# Side-chain substitutions in a minibinder against a DUF4143 protein

The target was a bacterial DUF4143 domain-containing protein, possibly a single domain of it.

Target sequence: MCHFLSDVEGYKTDLHFLRDVEGREVDFLVTENRRPWFAVEVKAGSKEVSKNLTYFGQRLEIPFRYQVVSEKDVDIRKDTVRIISLDRFLVSLV

Starting minibinder: RRPGYDQEASKDPDGKSAETIIRRKGEDEPLLVIKISVDDDDDDKTLRIEVTVNGKTYIYTVRA

All structures and binding effects described here were predicted by computation, and none was measured.

## Round 1

Changing A to G at binder position 18 was predicted to be harmless. The alanine, on the second strand, only grazed target L90, and glycine was similarly marginal against L86 and L90, so the methyl group probably contributed little. The starting design remained the template, the best design so far and the basis for the next substitution.

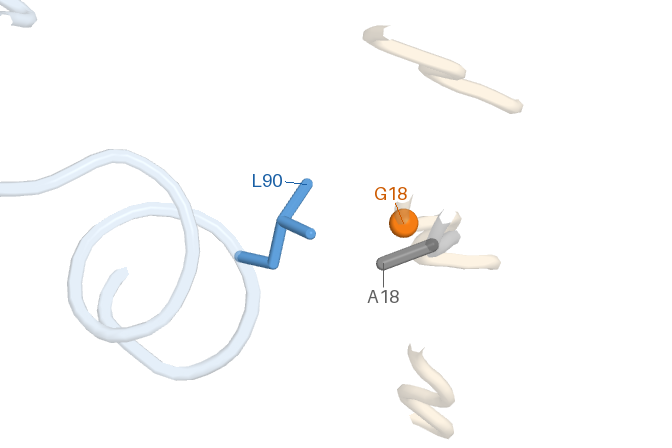
A to G at binder position 18 beside target L90, with the old side chain gray, the new one orange and target residues blue. Dashes in these pictures mark polar contacts in a single prediction; some don't hold up in repeat predictions, and the text doesn't count them.

## Round 2

With Q to V at position 7, the design ranked worse. The glutamine had hydrogen-bonded to the backbone of target L90, L93 and V94 while lying against V91, L93 and V94. Valine is shorter and has no polar group to make such bonds, a plausible cause, although the variant could not be placed reliably on the target.

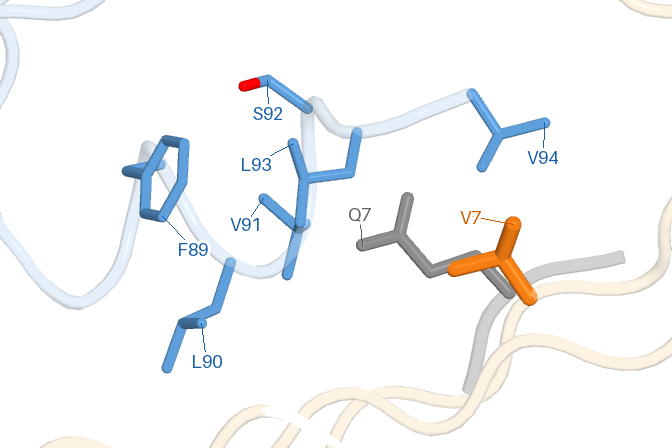
Q to V at binder position 7, with target residues F89 through V94.

## Round 3

Together, Y to F at position 5, T to V at position 20 and K to R at position 56 were expected to reduce affinity. In the template, Y5 hydrogen-bonded to target E32, T20 to the backbone of target L90, and K56 rested on target V8. Two hydroxyls went at once, but the resulting binding mode was uncertain and no single substitution could be blamed.

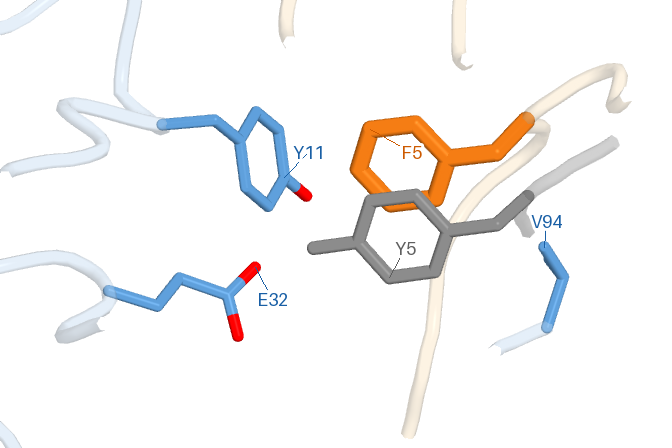
Y to F at binder position 5, with target Y11, E32 and V94.

## Round 4

K to R at position 16 left predicted affinity about level. Neither side chain made lasting contact with the target from this loop, and the charge was conserved.

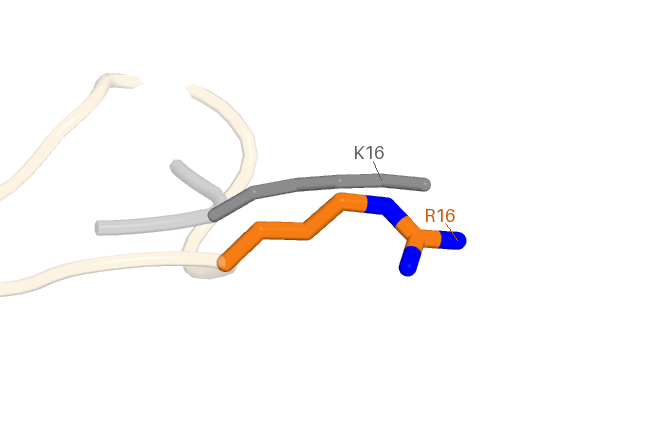
K to R at binder position 16, with no target residue near enough to draw.

## Round 5

The design with Y to H at position 58 ranked alongside the template. From the fifth strand, tyrosine had hydrogen-bonded to the backbone of target D7 and covered D7, V8 and L15. The smaller histidine kept only L15, and binder Y60 lost touch with target D27. Those contacts were apparently dispensable.

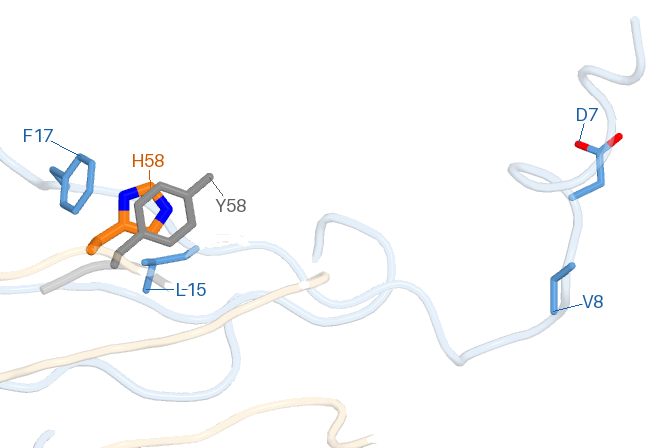
Y to H at binder position 58, with target D7, V8, L15 and F17.

## Round 6

Exchanging R for K, R to K at position 2, was predicted to be harmless. Lysine preserved the salt bridge from this N-terminal loop to target E32 and added packing against E32 and W37, while binder Y58 picked up target F17. Either positive side chain seemed to serve.

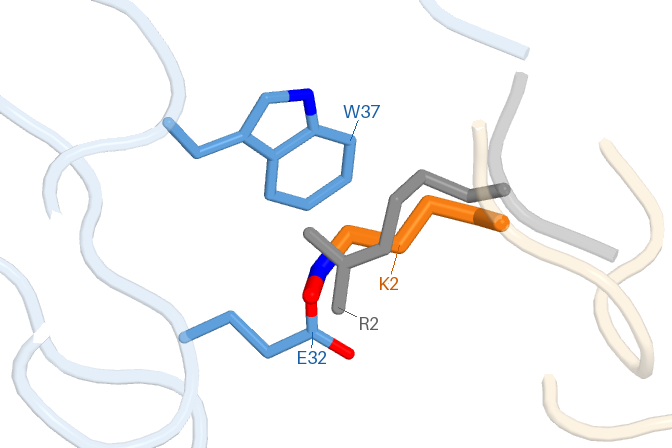
R to K at binder position 2, with the old binder laid onto the new pose beside target E32 and W37.

## Round 7

For K to Y at position 56, predicted affinity hardly moved. Lysine had leaned on target V8, whereas the tyrosine found no stable partner, which suggested that the V8 contact was worth little.

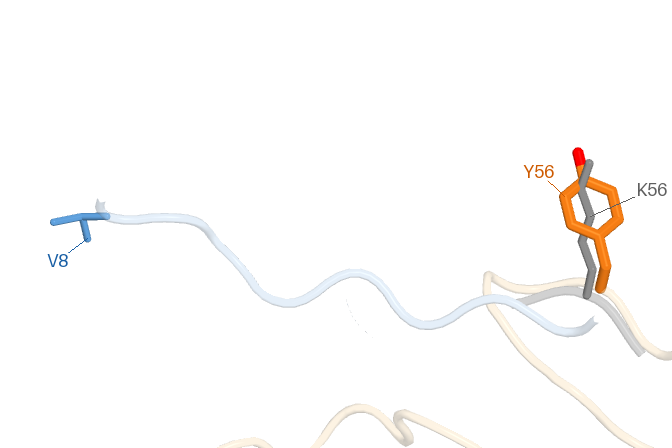
K to Y at binder position 56, with target V8.

## Round 8

Y to F at position 60 made no real difference to the ranking. Both rings lay against target D27 and F28, so the hydroxyl appeared unnecessary. Elsewhere, binder Y58 gained target F17, and binder K11 lost its salt bridge to target D87. The starting design was still the template.

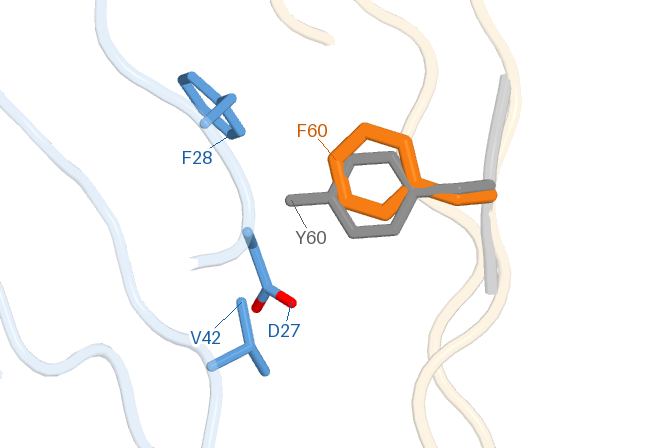
Y to F at binder position 60, with target D27, F28 and V42.

## Round 9

A design combining Y to F at position 5, Y to R at position 58 and Y to K at position 60 was predicted to bind more tightly and became the template. Binder F5 traded the hydrogen bond with target E32 for packing on V94. R58 left target D7, V8 and L15 to lie against F17 and F28 and hydrogen-bond to the backbone of D27. K60 kept the tyrosine's contacts with target D27 and F28, reached V42 and formed a salt bridge with D27.

Long basic side chains plausibly suited this patch, where an acid sits among hydrophobic residues: their methylenes can pack while their tips make polar contacts. The individual contributions were not separated, but F5 was evidently compatible with a better design despite its part in round 3.

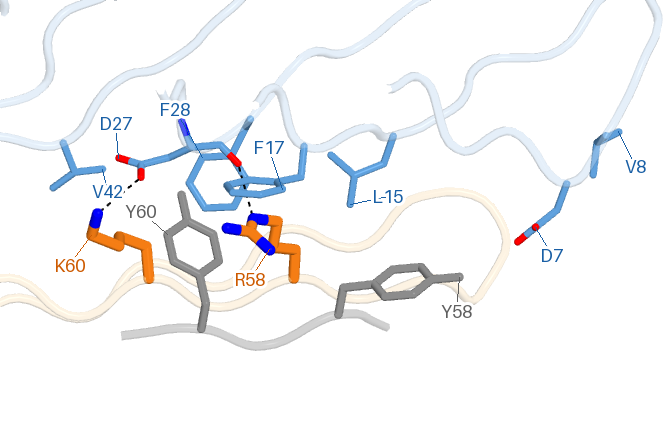
Y to R at binder position 58 and Y to K at position 60, with target residues including F17, D27, F28 and V42.

## Round 10

Predicted affinity fell sharply with R to K at position 2, R to W at position 24 and K to I at position 56. In the new template, R2 and R24 formed salt bridges with target E32, and K56 with target D14. The variant had no dependable binding mode. Since K2 had been tolerated earlier, suspicion fell on the two lost charges or the bulk of tryptophan, though position 56 had also done without its charge in round 7.

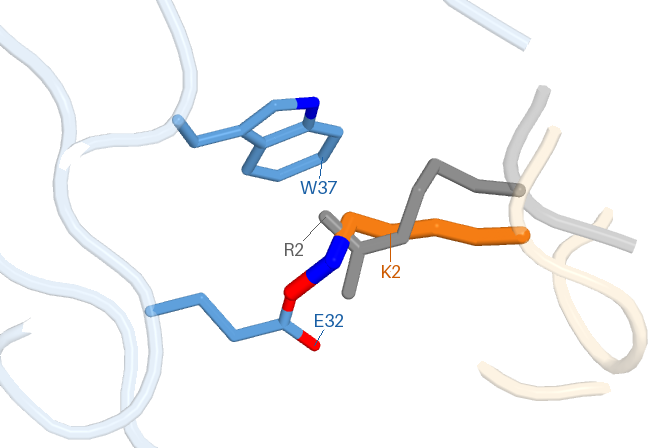
R to K at binder position 2, with target E32 and W37.

## Round 11

On this template, K to R at position 16 was again predicted to be harmless. As before, neither residue settled against the target, and lysine was retained.

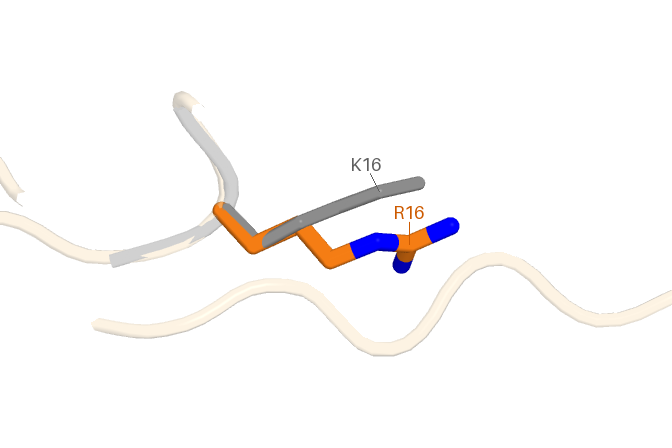
K to R at binder position 16, with no target residue within drawing range.

## Round 12

The combination of I to F at position 22, R to K at position 58 and A to M at position 64 ranked worse. I22 had contacted target L93 and V94, but phenylalanine kept only L93. K58 still lay on target F17 and F28 and touched D27, without arginine's backbone hydrogen bond. M64 turned a glancing contact with target S70 into packing. Binder T20 also lost its bond to target L90, and binder L47 left target V42, so the cost could have arisen in several places.

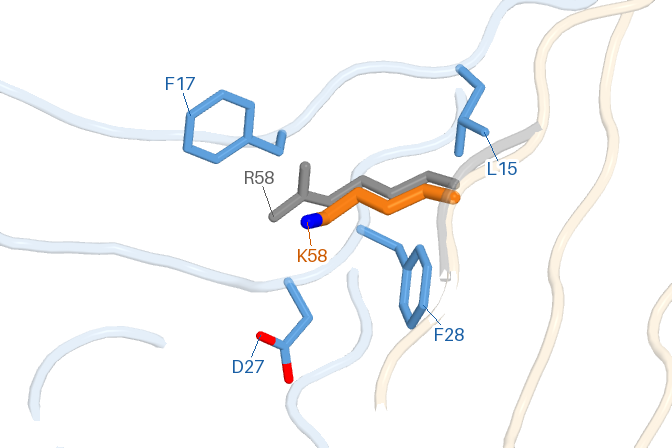
R to K at binder position 58, with target L15, F17, D27 and F28.

## Round 13

Weaker binding was predicted for R to Y at position 1, I to V at position 36 and R to E at position 58. R1 had packed against target F64 and L93, whereas tyrosine only brushed F64. V36 kept isoleucine's contacts with target L86 and L90. E58 touched just L15, abandoning target F17, F28 and the D27 backbone. An acid near D27 was a plausible liability, though not tested alone. Binder K56 lost its salt bridge to target D14, while K11 regained one to target D87.

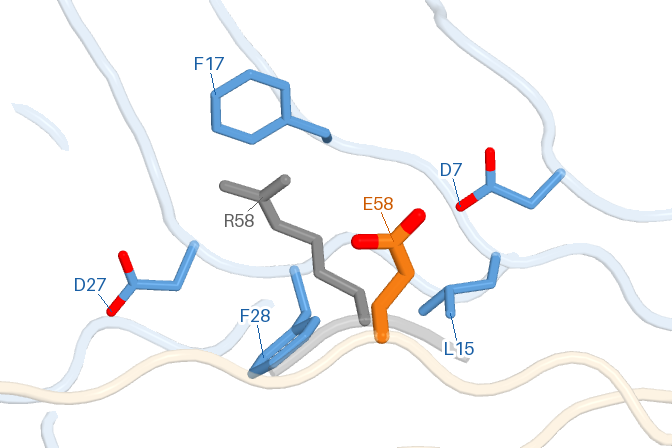
R to E at binder position 58, with target D7, L15, F17, D27 and F28.

## Round 14

A to N at position 64 left the ranking essentially unchanged. The C-terminal alanine skimmed target A44 and S70, and asparagine skimmed A44 alone, probably too peripheral a contact to matter. The round 9 design stayed as the template.

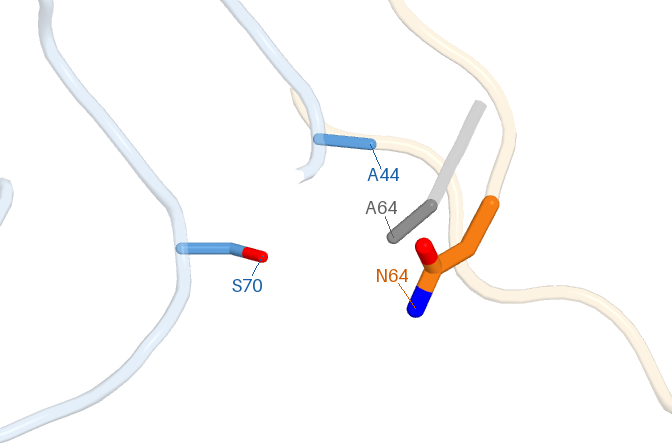
A to N at binder position 64, with target A44 and S70.

## Round 15

Predicted affinity rose with L to V at position 31, I to A at position 36 and I to M at position 49, and all three were carried forward. The first two reduced contact: V31 scarcely reached target T13, where leucine had touched T13 and W37, and A36 kept target L86 but lost L90. On the fourth strand, M49 retained isoleucine's contacts with target F28, V42 and V68 and extended to F89. Flexible, unbranched methionine may have fitted this hydrophobic cluster better, perhaps using room freed at position 36, but the gain belonged to the set.

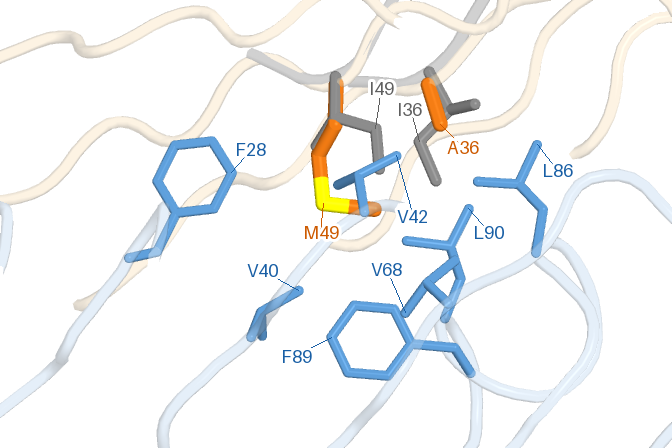
I to M at binder position 49 and I to A at position 36, with target residues including F28, V42, V68, L86 and F89.

## Round 16

L to F at position 32, M to I at position 49 and V to I at position 53 were together predicted to be very harmful. Binder F32 added target W37 and L93 to leucine's contact with F38, and I53 added target V30 to T13, D14 and L15. I49 exchanged target F89 for L86, and binder F5 came away from target V94. The contacts did not readily explain so large a drop; crowding by the two enlarged residues and the loss of methionine's reach were both possibilities.

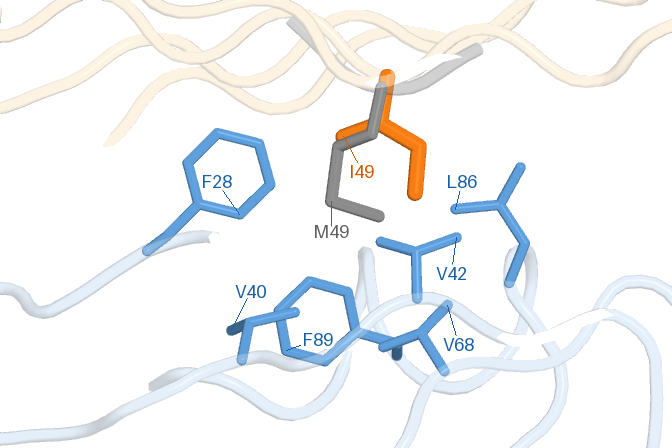
M to I at binder position 49, with target F28, V40, V42, V68, L86 and F89.

## Round 17

On its own, L to I at position 32 was expected to enhance affinity, and this design became the template. From the third strand, leucine had contacted only target F38, while isoleucine touched T13, W37 and F38. Binder R1 also gained target F64, Q7 a hydrogen bond to the target V94 backbone, and K56 target L15. Isoleucine has the same volume as leucine but branches nearer the backbone and favors strands, so shape probably mattered here. Phenylalanine had also reached W37 in round 16, suggesting that contact alone was no guarantee.

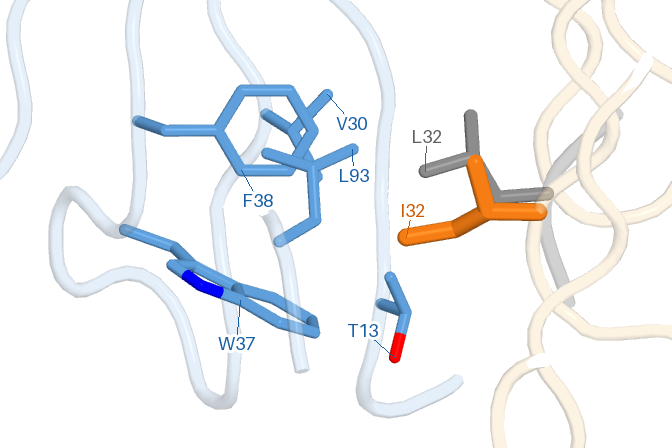
L to I at binder position 32, with target T13, V30, W37, F38 and L93.

## Round 18

The design carrying T to L at position 20, T to S at position 57 and R to Y at position 58 was predicted to bind more weakly. L20 packed against target L90 and L93 but could not supply threonine's hydrogen bond to the L90 backbone. S57 lost a faint contact with target L15, and Y58 kept target L15 and F28 but not F17. Binder F5 also lost target V94, and Q7 lost its bond to target L90 and its packing on V91, hinting at a loosened hold on the target's C-terminal end.

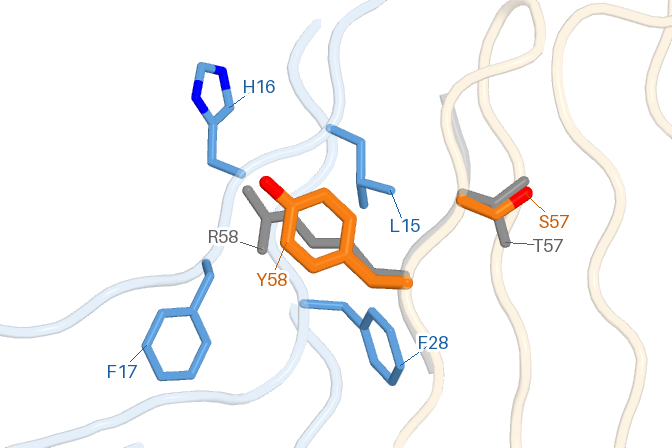
R to Y at binder position 58 and T to S at position 57, with target L15, H16, F17 and F28.

## Round 19

With R to I at position 1, T to I at position 20 and R to W at position 63, predicted affinity fell. R1 had rested on target F64 and hydrogen-bonded to the S92 backbone; I1 instead packed on target V94, with a hydrogen bond between their backbones. Position 63 stayed at the fringe of target A44. Like leucine, I20 touched target L90 and L93 without the hydrogen bond, and binder F5 and Q7 lost the same contacts as in round 18. The repetition pointed toward position 20, without isolating it.

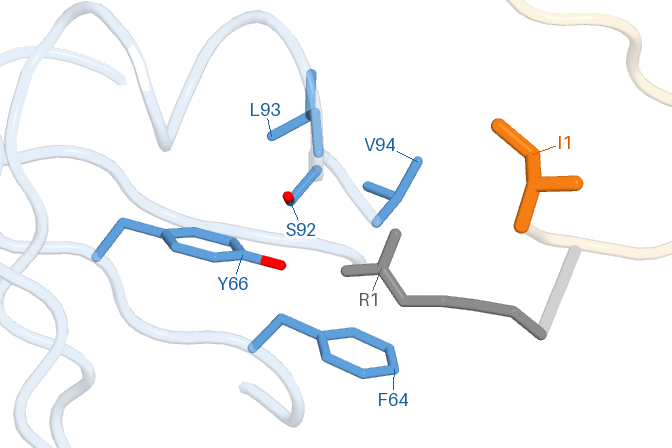
R to I at binder position 1, with target F64, Y66, S92, L93 and V94.

## The final design

The round 17 design was the best overall. It ranked far better than the start and had a confidently predicted interface, carrying F5, R58 and K60 from round 9, V31, A36 and M49 from round 15, and I32.

Final sequence: RRPGFDQEASKDPDGKSAETIIRRKGEDEPVIVIKASVDDDDDDKTLRMEVTVNGKTRIKTVRA

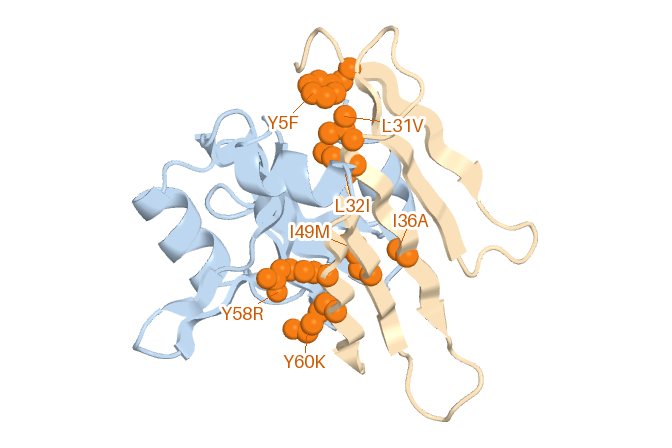
The final complex, with the target pale blue, the binder pale orange and side chains that differ from the start as orange spheres.

## What the target wants from a binder

The predictions favored a hydrophobic center built from aliphatic side chains. Binder I32, the only substitution that improved the ranking alone, lay against target T13, W37 and F38. M49, paired with a small A36, reached target F28, V40, V42, V68 and F89. Binder I22, I34, L47, V51 and V53 supplied further packing. Extra bulk at positions 22, 32 and 53 appeared only in designs that ranked worse.

At the target's C-terminal end, the predictions favored side chains able to hydrogen-bond to backbone: Q7 to target L90 and V94, and T20 to L90, with binder F5 packing on V94. Hydrophobic replacements at 7 and 20 looked best avoided. Valine at 7 ranked worse alone, and every design that replaced T20 did too, though always with other substitutions.

Around the center, the favored design set long positive side chains against the target's acids: K60 with D27, R24 with E32, K56 with D14 and K11 with D87. The last of these came and went without tracking the outcome. R58 lay across target F17 and F28, where the evidence leaned toward arginine and against an acid. Positions 16, 18 and 64 tolerated modest changes and offered no predicted gain.